Substitutions in a minibinder against a Salibacter flavodoxin-like protein

The target is a flavodoxin-like fold domain-containing protein from Salibacter.

Target sequence: MTIETLFAGFDQKINAHNSVFLAGPSPKDGDMLNGWRRQFIKKFESIEVQHTNSLQLIIPEPETGYWNDVMTDHYTEKDQTLWEHEKMVNSKVIAFWLPTFWTPKNAGSYPANIGPSSRFEFGFFLSNAIRNQNKKIIVGSPHRAESLNWAKILCEKYGIHWHYPDTDDAIPNSFFNAIINAVKD

Starting binder sequence: YSDLLEKYRDILKEEFESLGAPDKFDEFYAKLRKEYDKLEDAGEEDADKYAQAFFDILNEFLDKIEQ

All structures and binding effects here are computed rather than measured, so they may be mistaken.

Q: How does the binder's Glu45Val mutant bind the target compared with the starting design, the first baseline?

A: It is predicted to bind about as well, and the baseline stays. Position 45 lies in a binder loop, where glutamate and valine both only graze the target's Trp102, so the charge seems to contribute little.

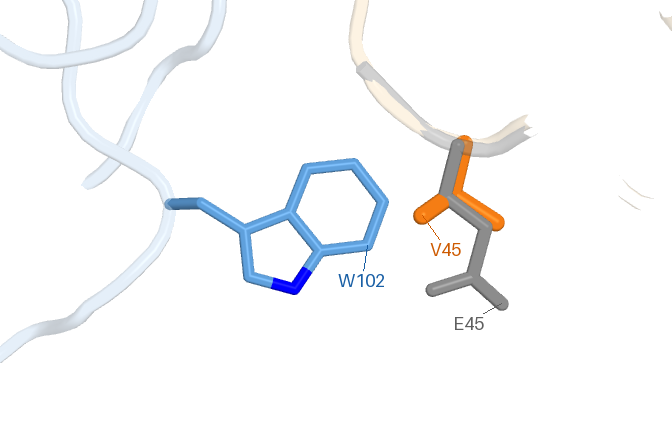
Glu45Val beside target Trp102, with the old side chain in gray, the new one in orange and the target's residues in blue. Only one of the repeated predictions is pictured each time, with dashes for its possible hydrogen bonds; the text goes by what most predictions agree on, which may be fewer bonds.

Q: Suppose Glu45Pro/Gln52Leu were present. Would the design become a poorer binder?

A: Yes, a poorer one is predicted. Pro45 has no steady target contact, and Leu52 in helix 3 only brushes the target's Trp150, against which glutamine rested. Binder Asp48 gains a hydrogen bond to Trp150 but loses those to the backbone of target Asn149 and Trp150. Either substitution could be responsible.

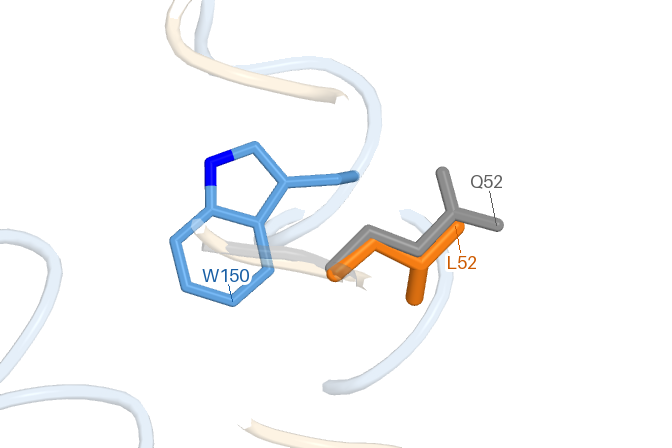
Gln52Leu beside target Trp150.

Q: Is complex formation favoured or disfavoured by Leu4Val?

A: Neither, by prediction, so Leu4 stays. This helix 1 leucine lies against the target's Pro116, Ser117 and Phe120. Valine loses Ser117 but keeps the nonpolar partners, which appears to be enough.

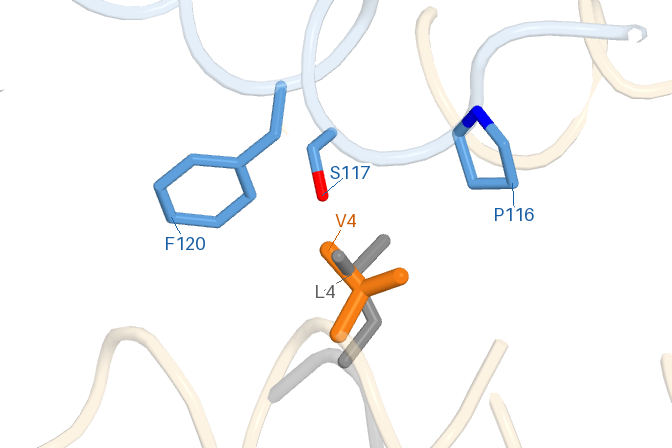
Leu4Val with target Pro116, Ser117 and Phe120.

Q: Does Leu12Ala weaken or strengthen the binder's grip on the target?

A: It greatly weakens the predicted grip. Leu12 in helix 1 sits against the target's Phe120 and Phe124, while the mutant cannot be placed reliably on the target. Alanine's methyl group is probably too small to cover these rings.

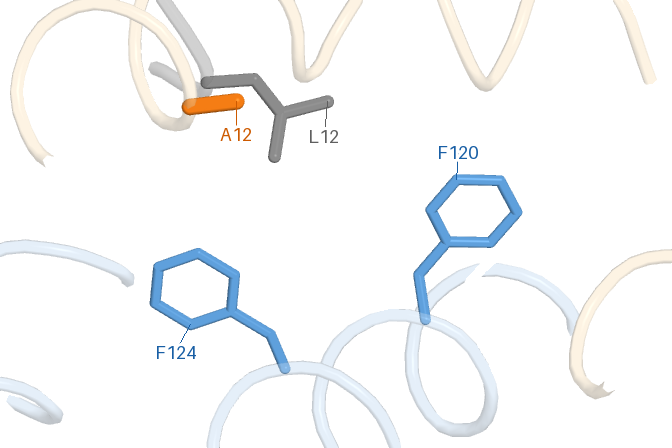
Leu12Ala with target Phe120 and Phe124.

Q: Describe how the Glu45Tyr/Gln52Asp mutant binds compared with the baseline.

A: It is predicted to bind more weakly. Tyr45 finds no lasting partner, while Asp52 stays against the target's Trp150 and even adds a hydrogen bond to it. These contacts do not explain the decline, and neither substitution can be singled out.

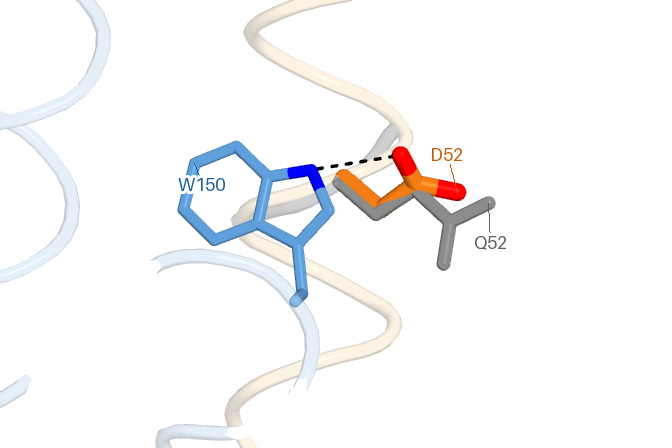
Gln52Asp beside target Trp150.

Q: Suppose Glu15Tyr were present. Would binding suffer?

A: No, it is predicted to improve, and this mutant becomes the baseline. Glu15 in helix 1 already touches the target's Phe124. Tyrosine keeps that contact and adds a hydrogen bond to target Asn128. Its ring plausibly suits phenylalanine better than a carboxylate does, while its hydroxyl offers a polar tip. Elsewhere, binder Leu5 meets target Phe120, and binder Ala51 meets target Arg119.

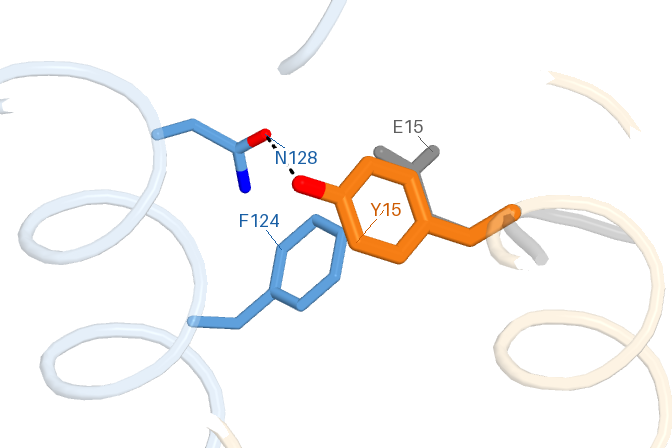
Glu15Tyr with target Phe124 and Asn128.

Q: Is complex formation favoured or disfavoured by Leu4Arg?

A: Disfavoured, according to the prediction. Arginine keeps the target's Pro116 but gives up Ser117 and Phe120, and binder Ala51 loses target Arg119. Since valine is tolerated here, the likely trouble is a long, charged side chain on a largely nonpolar patch.

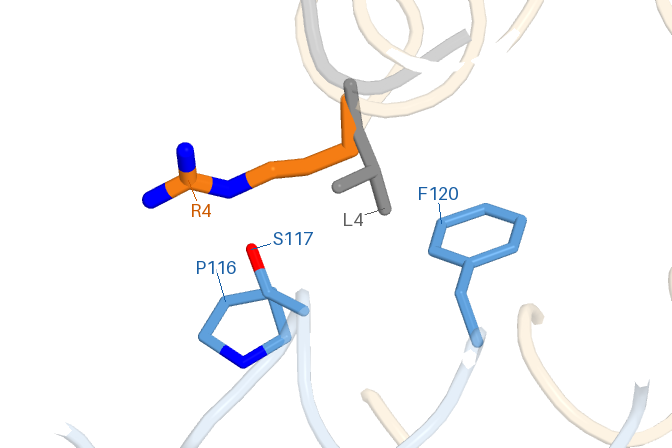
Leu4Arg with target Pro116, Ser117 and Phe120.

Q: Does Asp48Ser loosen or tighten the binder's hold?

A: Neither; the modelled hold is essentially unchanged, and Asp48 stays. In the baseline, this helix 3 aspartate forms a salt bridge with the target's Arg119, touches its Ser147 and Trp150, and hydrogen-bonds to the Trp150 backbone. Serine keeps only the Ser147 contact. The polar interactions may bring little net benefit, perhaps because water competes for them.

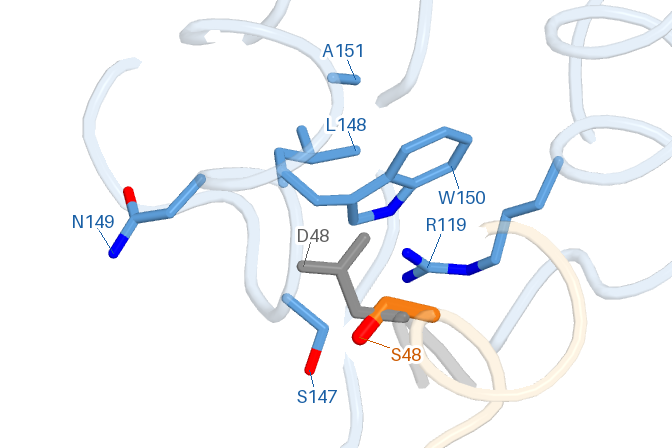
Asp48Ser with target Arg119 and the stretch from Ser147 to Ala151.

Q: How does the Asp48Leu/Leu58Val mutant bind relative to the baseline?

A: It is predicted to bind far more weakly. No dependable bound arrangement emerges, so its contacts are unknown. Leu48 may be too bulky and nonpolar beside the target's Arg119 and Ser147, or Val58, also in helix 3, may fall short of target Phe124, which Leu58 reaches. The two effects cannot be separated.

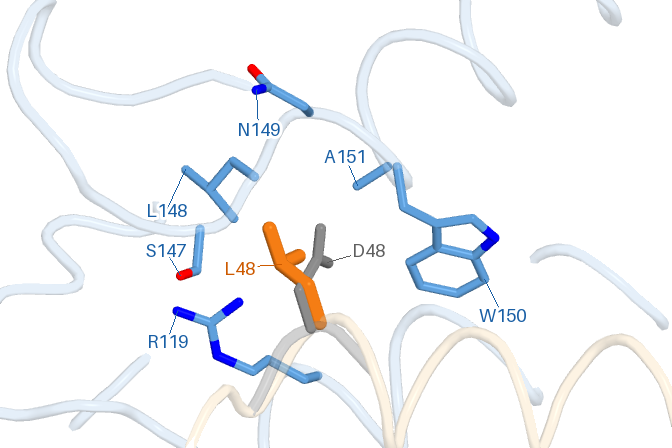
Asp48Leu, laid onto the earlier design's pose, with target Arg119 and Ser147 through Ala151.

Q: Suppose the binder carried Tyr8Asn/Asp48Ser. Would it be a poorer binder?

A: Yes, it is expected to be poorer. Tyr8 in helix 1 lies against the target's Phe120 and hydrogen-bonds to its Glu121, whereas the shorter asparagine keeps only Phe120. Ser48 touches target Ser147 and Trp150, and binder Lys7 loses its hydrogen bond to target Ser117. Because Asp48Ser alone changes little, Tyr8Asn is the likelier cause.

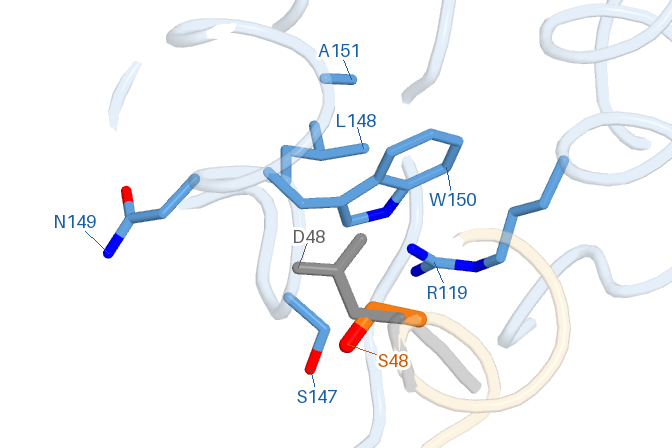
Asp48Ser with target residues including Arg119, Ser147 and Trp150.

Q: Does Gln52Glu/Ala53Val favour or disfavour complex formation?

A: Neither; predicted formation is about the same, and the baseline stands. Glutamate resembles glutamine in size and rests on the target's Trp150 as before. Neighbouring binder position 53 makes no consistent target contact as either alanine or valine.

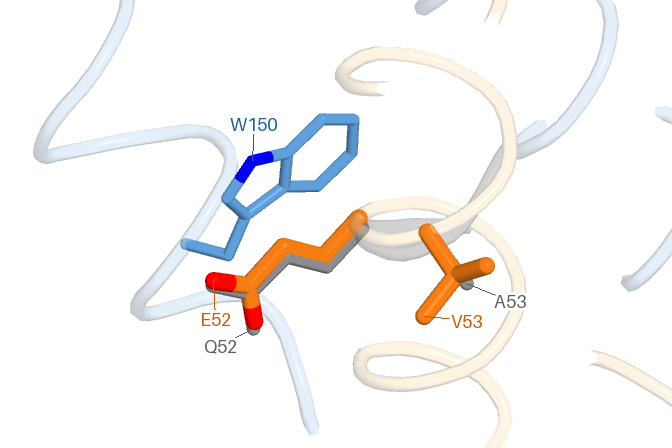
Gln52Glu/Ala53Val with target Trp150.

Q: Would Ala51Trp weaken or strengthen the grip?

A: It weakens the computed grip sharply. Ala51 in helix 3 fits against the target's Arg119 and Trp150. Tryptophan keeps both and reaches target Phe120, but binder Leu4 and Leu5 lose their contact with that ring. The bulky indole probably crowds helix 1 away from its site.

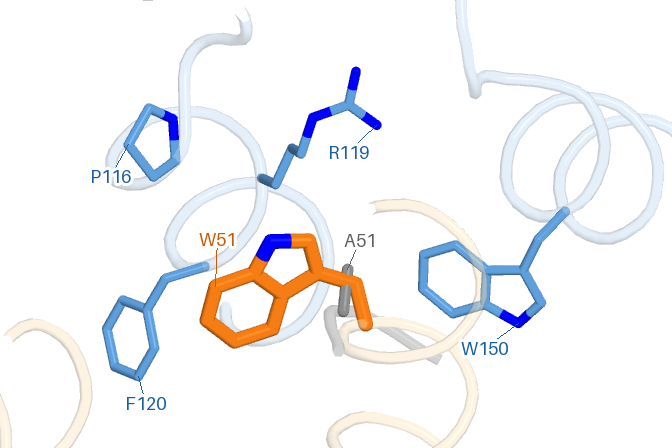
Ala51Trp with target Pro116, Arg119, Phe120 and Trp150.

Q: Describe how the Phe54Ile/Glu66Asp mutant binds compared with the baseline.

A: It is predicted to bind more tightly, and both substitutions join Glu15Tyr in the baseline. In helix 3, Ile54 keeps the target's Phe120 and Phe124 and adds Gly123, while Asp66 preserves the salt bridge to target Arg131. Binder Tyr1 gains target Ile114 and Pro116, and binder Tyr36 gains Phe120 as Leu4 loses it. The smaller isoleucine may let the helices settle more snugly, though neither substitution is tested alone.

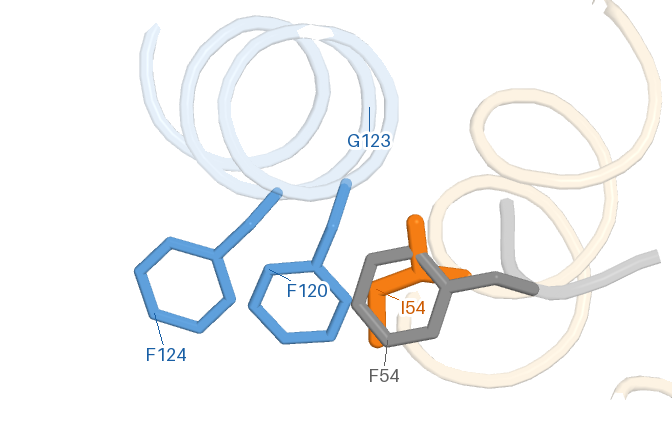
Phe54Ile with target Phe120, Gly123 and Phe124.

Q: Suppose Leu12Lys were present. Would the design bind less well?

A: Yes, far less well in the prediction. Leucine's contacts with the target's Phe120 and Phe124 give way to a complex too uncertain to interpret. Burying a charge against those rings is probably costly. Taken with the alanine mutant, this suggests that position 12 needs both bulk and nonpolar character.

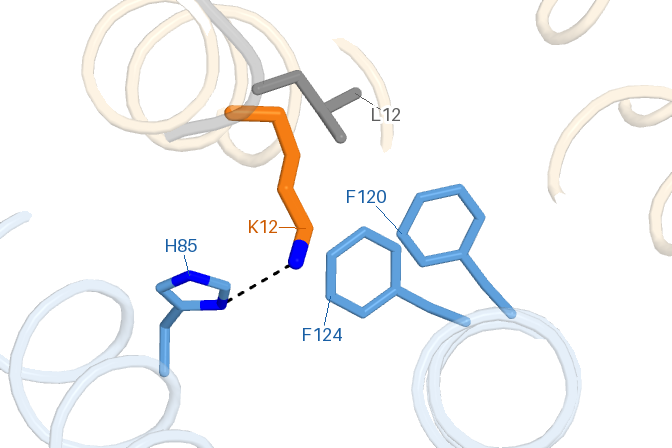
Leu12Lys with target His85, Phe120 and Phe124.

Q: Is complex formation favoured or disfavoured by Lys7His?

A: Strongly disfavoured, as modelled. Lys7 in helix 1 lies along the target's Thr81 and hydrogen-bonds to its Ser117. Histidine bonds to Thr81 instead and touches target Glu77 and Lys78, while binder Tyr1 and Leu4 lose target Pro116. Lysine's reach to Ser117 may help hold the start of the helix in place.

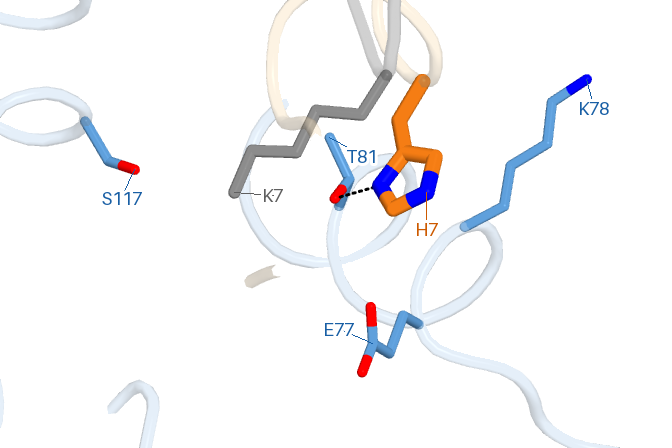
Lys7His with target Glu77, Lys78, Thr81 and Ser117.

Q: Does Asp10Trp/Leu62Val weaken or strengthen the hold on the target?

A: Neither; the predicted hold is much the same, and the pair is not kept. In helix 1, Trp10 gives up aspartate's salt bridge to the target's Lys78 and merely skims its Leu82. In helix 3, Val62 touches target Arg131 as leucine does. The salt bridge seems dispensable, although the substitutions could offset each other.

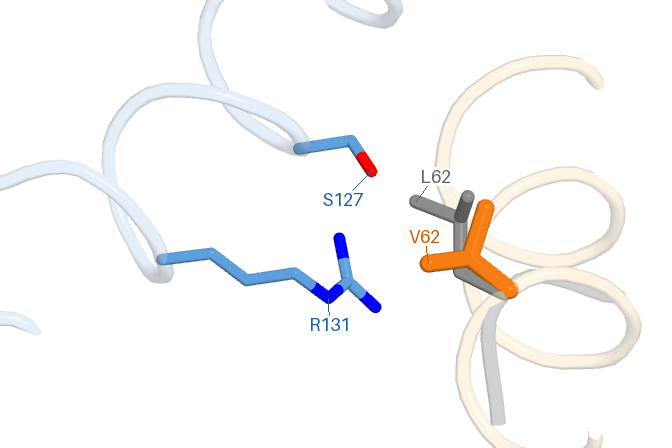
Leu62Val with target Ser127 and Arg131.

Q: How does the Leu58Tyr mutant bind compared with the baseline?

A: It is predicted to bind much more weakly. Tyrosine retains leucine's contact with the target's Phe124 and extends to its Ser127 and Asn128, while binder Tyr50 loses target Arg119. The contacts alone do not explain so large a drop, but the ring may be too big for the space.

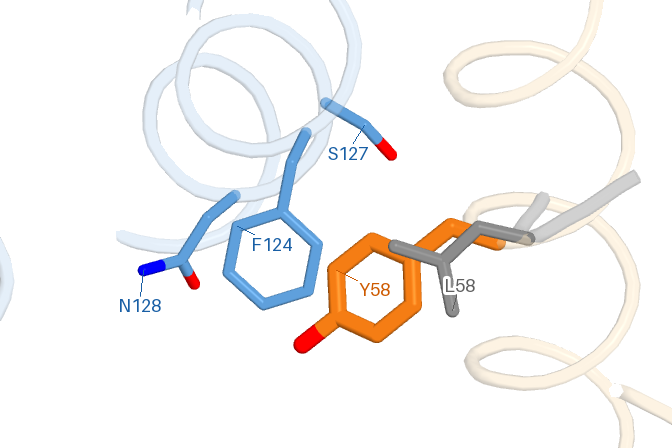
Leu58Tyr with target Phe124, Ser127 and Asn128.

The best design overall is Glu15Tyr/Phe54Ile/Glu66Asp, which is predicted to bind far better than the start and has a confidently modelled interface.

Final binder sequence: YSDLLEKYRDILKEYFESLGAPDKFDEFYAKLRKEYDKLEDAGEEDADKYAQAIFDILNEFLDKIDQ

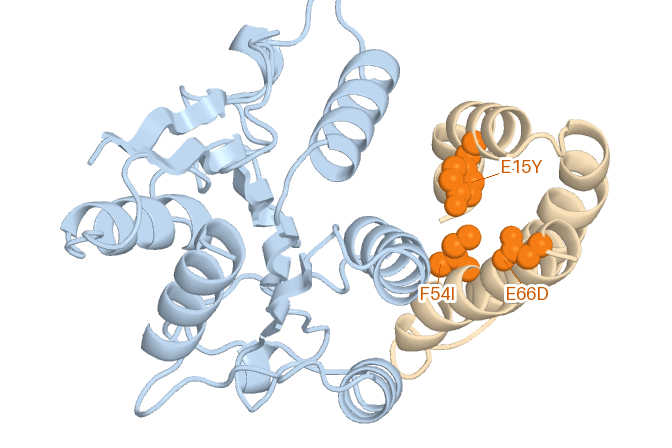
The final complex, with the target in pale blue, the binder in pale orange and the side chains that differ from the start as orange spheres.

The predictions favour a binder that covers the target's Phe120 and Phe124 with medium-sized nonpolar side chains, namely Leu12, Ile54 and Leu58, with leucine or valine at position 4 beside target Pro116. Around this core they favour side chains long enough to reach polar partners: binder Lys7 to target Ser117, Tyr8 to target Glu121 and Tyr15 to target Asn128. Along helix 3, a small Ala51 fits against target Arg119 and Trp150. Binder Phe55 covers target Leu126 and Leu154, and binder Asn59, Asp63 and Asp66 engage target Arg131, although of these four positions only 66 is varied.

The binder appears to tolerate valine at 45, serine at 48 and glutamate at 52. The predictions argue against shrinking or charging Leu12, putting arginine at 4 or histidine at 7, and probably against shortening Tyr8. They also disfavour large aromatic rings at 51 and 58, even though those rings touch more of the target.